Student: The target is the anti-Pycsar protein Apyc1, with this sequence: MNWHLHFLGTGAAHAVELGSSAAVVERDGKPSLLIDCGPDTLDRYIAAYGEPPRALYITHIHMDHVAGMERLFFRLWFDENLRGKTRIYVHAALVPWLQGRVADYPGVLAEGGVNYWEAFRLIPCTRGFWHEGVWFDVFATRHHVQGTSYGLALGGSLVYTGDTRPVPEALALLGAGSEVIAHDCGLIGNPSHSGVDDLEREYAQAFRDRMVLYHYGSEADGRDLAARGYRVAHTGERIALPPPAPPRPGAG

The starting minibinder is: DDEEDYEEAVAEAREAARSMSPAQKEEVARALSAEFGFDEEDLRLFMELVELYDHLYFDPDSLEIVRALLYIAKQPGGLEYVEEYLEEQ

Modelled complex:
Amino acid sequence: MNWHLHFLGTGAAHAVELGSSAAVVERDGKPSLLIDCGPDTLDRYIAAYGEPPRALYITHIHMDHVAGMERLFFRLWFDENLRGKTRIYVHAALVPWLQGRVADYPGVLAEGGVNYWEAFRLIPCTRGFWHEGVWFDVFATRHHVQGTSYGLALGGSLVYTGDTRPVPEALALLGAGSEVIAHDCGLIGNPSHSGVDDLEREYAQAFRDRMVLYHYGSEADGRDLAARGYRVAHTGERIALPPPAPPRPGAG
Amino acid sequence: DDEEDYEEAVAEAREAARSMSPAQKEEVARALSAEFGFDEEDLRLFMELVELYDHLYFDPDSLEIVRALLYIAKQPGGLEYVEEYLEEQ
């Protein structure tokens, strides 16, 4: 079985030309899980796969990661064959914020109120979730207020950080094996995002050797990150992943 | 096998929940509601969920999920959605 991470977008919030950061976990060339749904993500997804996503994971509620959700709602709600069939995995603590950010207004329709979540299957989680026979770990990241942003890990295969400052404790726990580490990294860090100097300060070489950097500011920044010796994800690129390890005892 | 262990744990929790009297269930729900700040509507919905879904455990991770589900259940049409979610668990 072949596993890939397909980057639909690799840009920081202002880097419109790179696409909003979002990626798809693929199994044998088929989409399994979309990570985030920014302003241009749905269009890129449909161009690549021919249909709307059947499952999403939302890392946090900033608009560059969820702004496509209203358009997704309307596409699903008004098609009886699609309505109610798309799973949304999200940390339980984010549910009220997700409701307020994307769900309150779209239910205001001429024929009366509609529950936004009836277009989907919202699945709140904490430590992780089962999806298509594999266990995904969910872990807190350092992106503004504590407890508001969560990365995703698939043991032996992938750590996808989402937006974050360095999280060496999470990588020590979830990324110590063969995992490809998709990591938020711009050229220059700030209080809510990692820069390349932050990675070099906070992470051992063994972790940095397995990183694929995304969420950067421009193609020029991407070239500068590559010149520092890092693999940099390009928009549209599919990155091979090691196959997932069996779930750890006690997962669930 | 992790899935078999999980299924066994769920079955044991369901059996324990079935052995609690209605008064015992209410006492536990009220204590948890006080700890988590549930209002009377939240408590009523929580009691309905516990009655319908024996596998809802009284631990911190389960309660965080329950809090999110109660939030959704109070939205227009949300109770129907939450019931469908729980039936799939």

Tutor: All structures and outcomes here are computational predictions of the binding interface, not measurements.

Student: What happens if the binder takes D2Y, A68M and Y85I?

Tutor: That candidate is predicted to impair binding. In the baseline, the starting design, A68 on helix 4 sits against target A92, V95 and P124, and Y85 on helix 5 also touches P124. D2 has no steady contact. No reliable pose emerges afterward, and no single swap can be blamed.

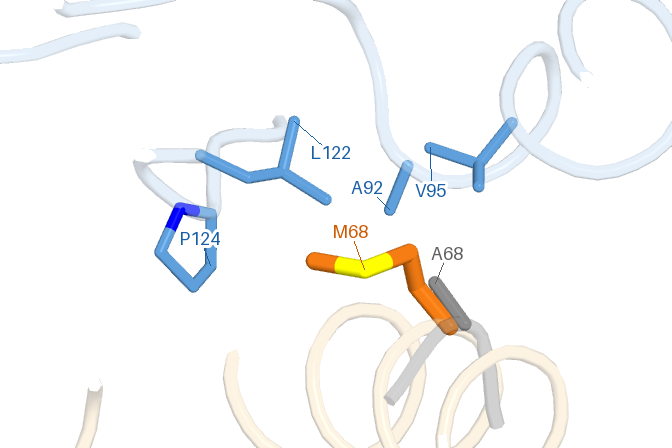
A68M near target A92, V95, L122 and P124, with the old side chain gray, the new one orange and the target blue. Here and below, any dashes link polar atoms that lie close in one sampled model; the text counts only contacts that most of the models share.

Student: What about I65W?

Tutor: Expect a much weaker binder. I65, on helix 4, rests against target P124 and T126. With tryptophan the model cannot place the binder confidently, perhaps because the ring is too bulky.

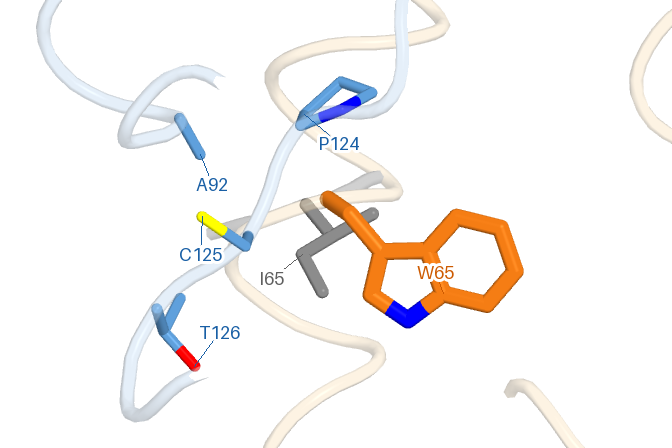
I65W laid onto the baseline pose, near target A92, P124, C125 and T126.

Student: And A68W, Q75T and P76L together?

Tutor: They are predicted to be severely damaging, leaving no dependable pose. Besides enlarging A68, they alter the loop where binder Q75 touches target Q99 and the P76 backbone hydrogen-bonds to target N115. Any of them could matter.

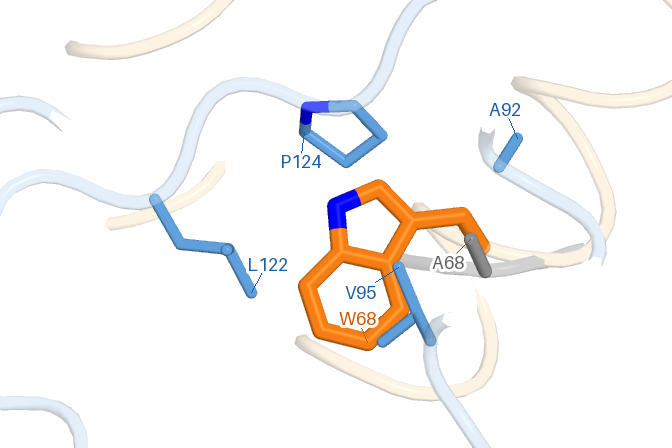
A68W near target A92, V95, L122 and P124.

Student: How does A68E fare?

Tutor: It is predicted to impair binding greatly, and the pose becomes uncertain. Glutamate would put extra bulk and a charge against the nonpolar target residues that alanine touches, probably a poor match.

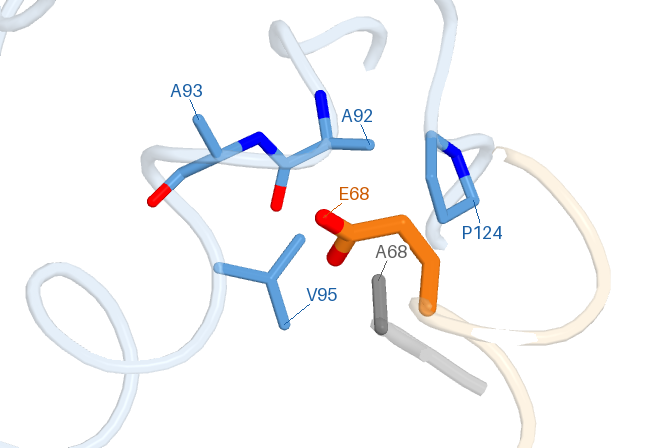
A68E laid onto the baseline pose, near target A92, A93, V95 and P124.

Student: What do D2W, D61S and E64V do?

Tutor: This candidate is expected to be a weaker binder. On helix 4, D61 touches target T126 and R127, and E64 touches T126. Without a trustworthy new pose, the contacts cannot tell us which swap matters.

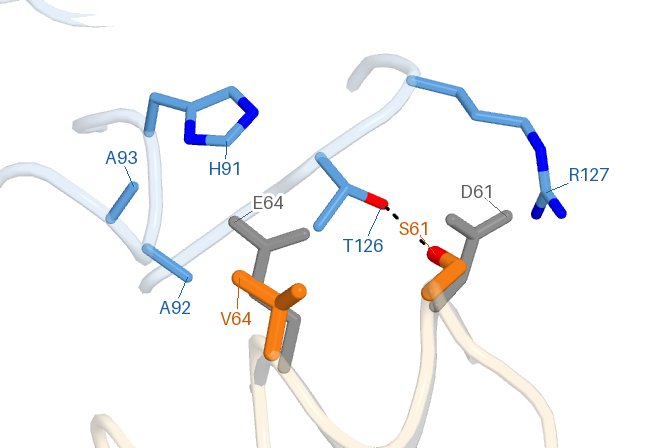
E64V and D61S near target H91, A92, A93, T126 and R127.

Student: And Y6W, D61S and E64Q?

Tutor: That combination is predicted to be damaging, again without a clear pose. Binder Y6 has no steady target contact. D61S is shared with the previous candidate, which makes it a suspect but proves nothing.

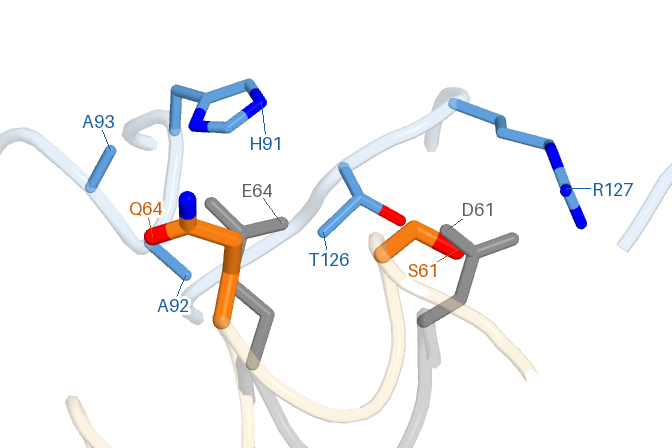
E64Q and D61S near target H91, A92, A93, T126 and R127.

Student: What about E64L alone?

Tutor: Leucine is predicted to impair binding. It replaces the glutamate beside target T126, and no convincing pose results. Simply making this position hydrophobic seems insufficient.

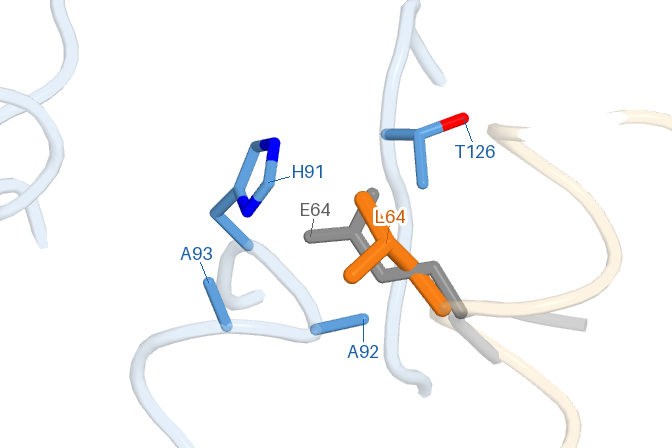
E64L near target H91, A92, A93 and T126.

Student: And D61L?

Tutor: A weaker binder is expected, with its placement unresolved. A small polar acid may suit target T126 and the positively charged R127 better than leucine does.

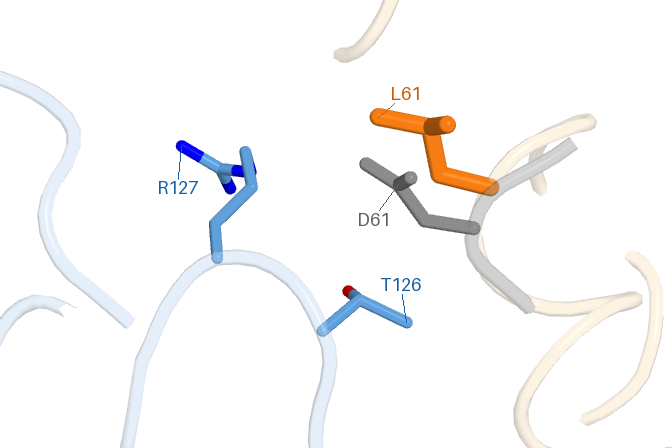
D61L near target T126 and R127.

Student: How about A68F?

Tutor: It is predicted to be highly damaging, and no credible pose remains. Both a charged and a nonpolar replacement now fare badly alone, suggesting that target A92, V95 and P124 leave room for little beyond alanine.

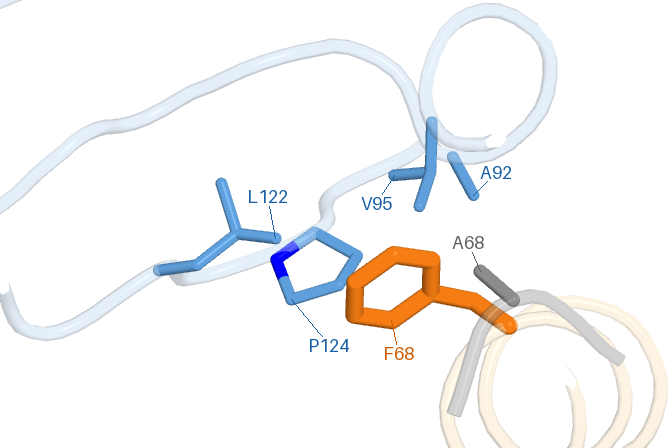
A68F laid onto the baseline pose, near target A92, V95, L122 and P124.

Student: What does Y71T do?

Tutor: It is predicted to improve binding and becomes the baseline. On helix 4, tyrosine lies against target P96 and Q99, while threonine keeps Q99. Binder Q75 gains a hydrogen bond to Q99, and binder Y81 gains one to the target W117 backbone, plus contact with E118. Binder E80 no longer sits near the like-charged target E118, though D61 loses target R127. The smaller side chain may let the binder settle more favorably.

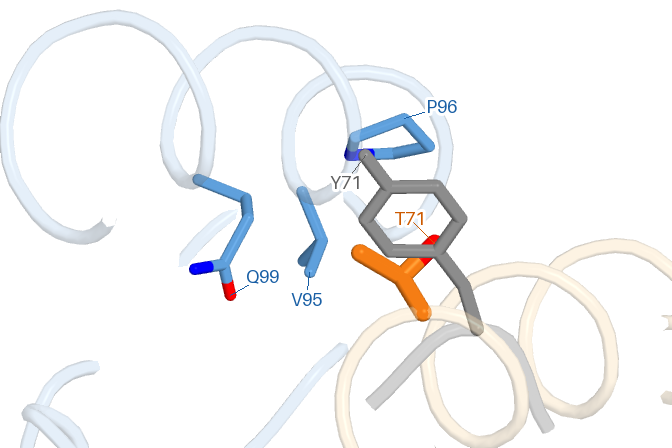
Y71T near target V95, P96 and Q99.

Student: What about G78S, Y81E and Y85R?

Tutor: Expect a far weaker binder, with no reliable pose. All lie on helix 5. G78 only grazes target N115, but Y81 hydrogen-bonds to the backbone of target W117, F120 and L122 and rests on W117 and E118, while Y85 touches P124. Trading both rings for charges plausibly disrupts this patch, though no swap is isolated.

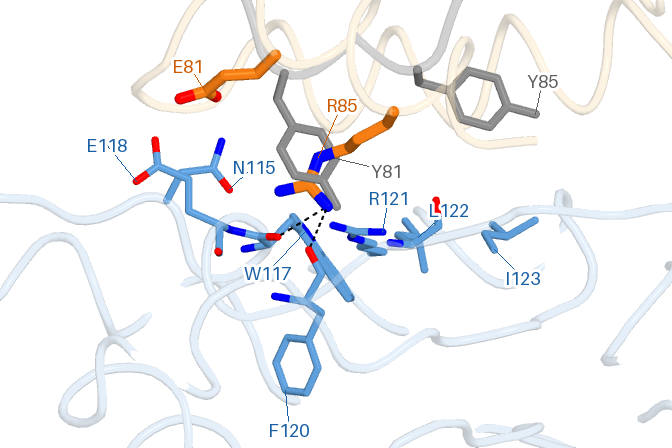
Y81E and Y85R near target N115, W117, E118 and F120 through I123.

Student: And E26K, H55G and E64V?

Tutor: Together they are predicted to be strongly advantageous, and all join Y71T in the baseline. Binder positions 26, on helix 2, and 55, in a loop, have no steady target contact before or after. E64 only brushes target H91, A92, A93 and T126, whereas valine nestles against A92 and A93. Binder I65 gains contact with target A92, P124 and C125.

Student: So valine deserves the credit?

Tutor: A compact nonpolar side chain plausibly suits those alanines, but E64V is never tried alone, and it also appears in an earlier candidate predicted to be weaker. The gain belongs to the set.

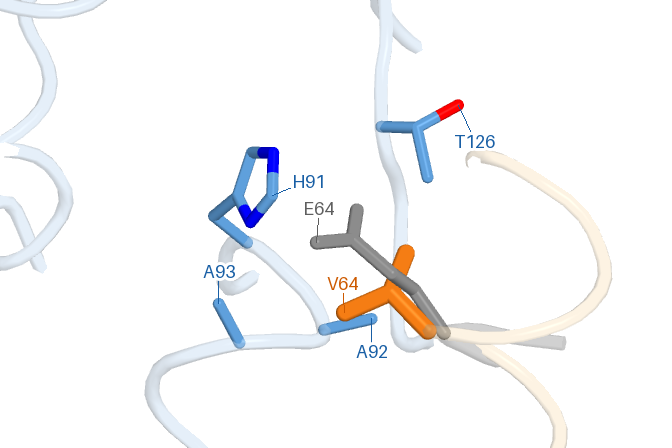
E64V near target H91, A92, A93 and T126.

Student: How do A23E, V28A and Y81M fare?

Tutor: They are predicted to impair binding sharply. The first two lie on helix 2, without steady target contact. Methionine still touches target W117 but loses E118 and tyrosine's hydrogen bonds. Binder I72 also loses W117, although Y85 gains a hydrogen bond to the target P124 backbone.

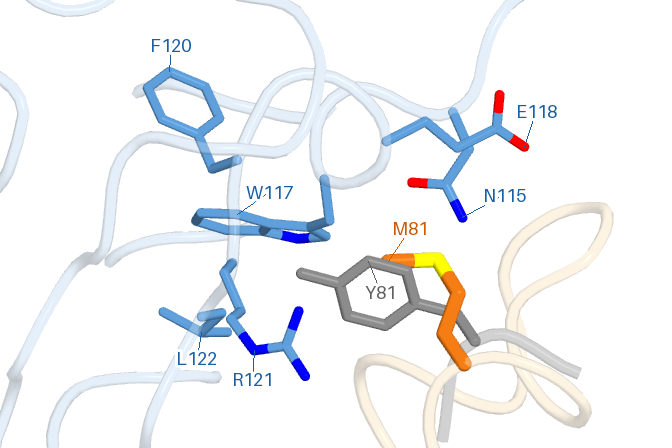
Y81M near target N115, W117, E118, F120, R121 and L122.

Student: And Y81M by itself?

Tutor: It is predicted to be damaging, though less so. Methionine keeps contact with target W117 and E118, and binder Y85 again bonds to P124, so the missing hydrogen bonds of the Y81 hydroxyl are the likely cost. The helix 2 swaps apparently add harm in the previous candidate.

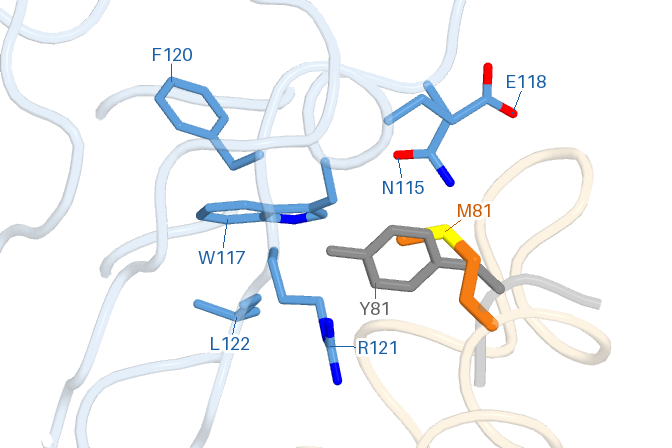
Y81M alone, near target N115, W117, E118, F120, R121 and L122.

Student: What if D42S and L43Q accompany Y81M?

Tutor: That is also expected to be a weaker binder than the baseline. Neither helix 3 position contacts the target steadily, and methionine makes the same contacts as it does alone, still without the hydrogen bonds.

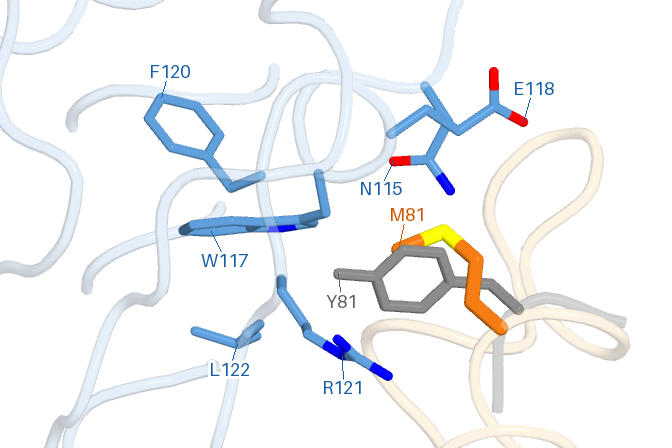
Y81M in this candidate, near target N115, W117, E118, F120, R121 and L122.

Student: What about V28A, D42S and Y85W?

Tutor: The trio is predicted to impair binding. Y85 lies against target I123 and P124. Tryptophan keeps P124 and hydrogen-bonds to the target L122 backbone, but loses I123. Binder T71 also loses target V95, and Q75 loses target N115. The larger ring may shift the binder, though the other swaps could contribute despite making no steady contact.

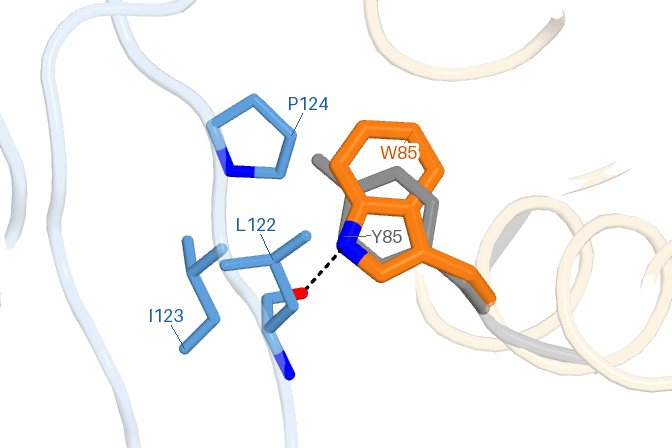
Y85W near target L122, I123 and P124.

Student: And I65V?

Tutor: A weaker binder is predicted. Isoleucine fits against target A92, P124, C125 and T126, while the shorter valine only skims A92 and T126, and binder T71 loses target V95. With tryptophan also unfavorable, this spot seems to need a closely matched size.

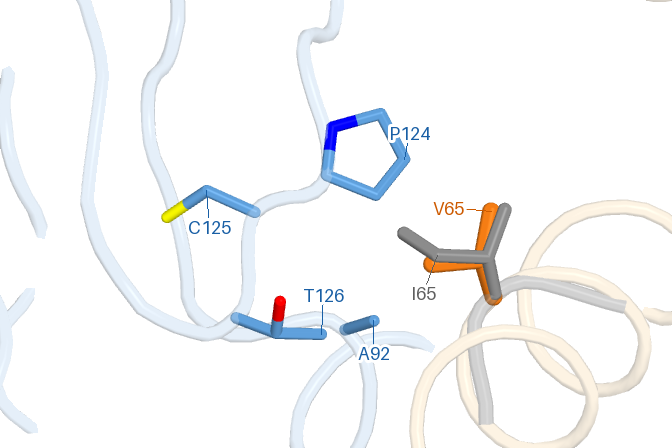
I65V near target A92, P124, C125 and T126.

Student: Which design is best overall?

Tutor: The one carrying E26K, H55G, E64V and Y71T. It is expected to be a much stronger binder than the start, with a confidently modelled interface: DDEEDYEEAVAEAREAARSMSPAQKKEVARALSAEFGFDEEDLRLFMELVELYDGLYFDPDSLVIVRALLTIAKQPGGLEYVEEYLEEQ

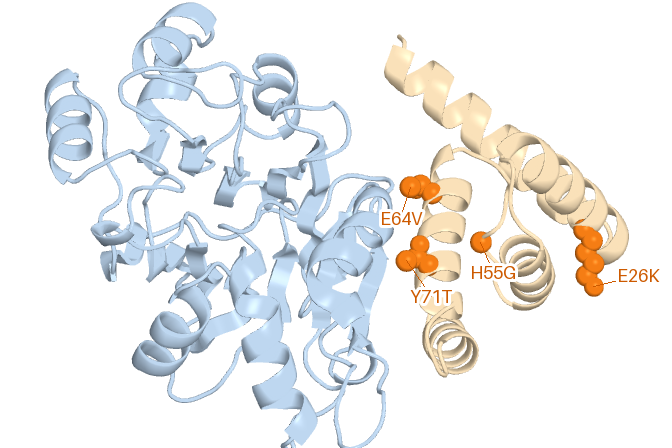
The whole final complex, with the target pale blue, the binder pale orange and side chains that differ from the start as orange spheres.

Student: So what does this target want from a binder?

Tutor: The predictions favor a close, largely nonpolar fit from helix 4: tiny A68 against target A92, V95 and P124, isoleucine at 65, and threonine over tyrosine at 71. V64 against the target's alanines belongs to the best combination. Binder I72 covers target V95, W117 and L122, though it is never varied.

On helix 5, they favor Y81, whose ring and hydroxyl supply both packing and backbone hydrogen bonds, and keeping Y85 against target I123 and P124. Around this core, the model retains binder D61 beside target T126, hydrogen bonds from Q75 and P76 to target Q99 and N115, and a salt bridge from E88 to target R121.

They argue against bulk or negative charge at 68, tryptophan or valine at 65, leucine at 61 or 64, and giving up the hydrogen bonds of Y81.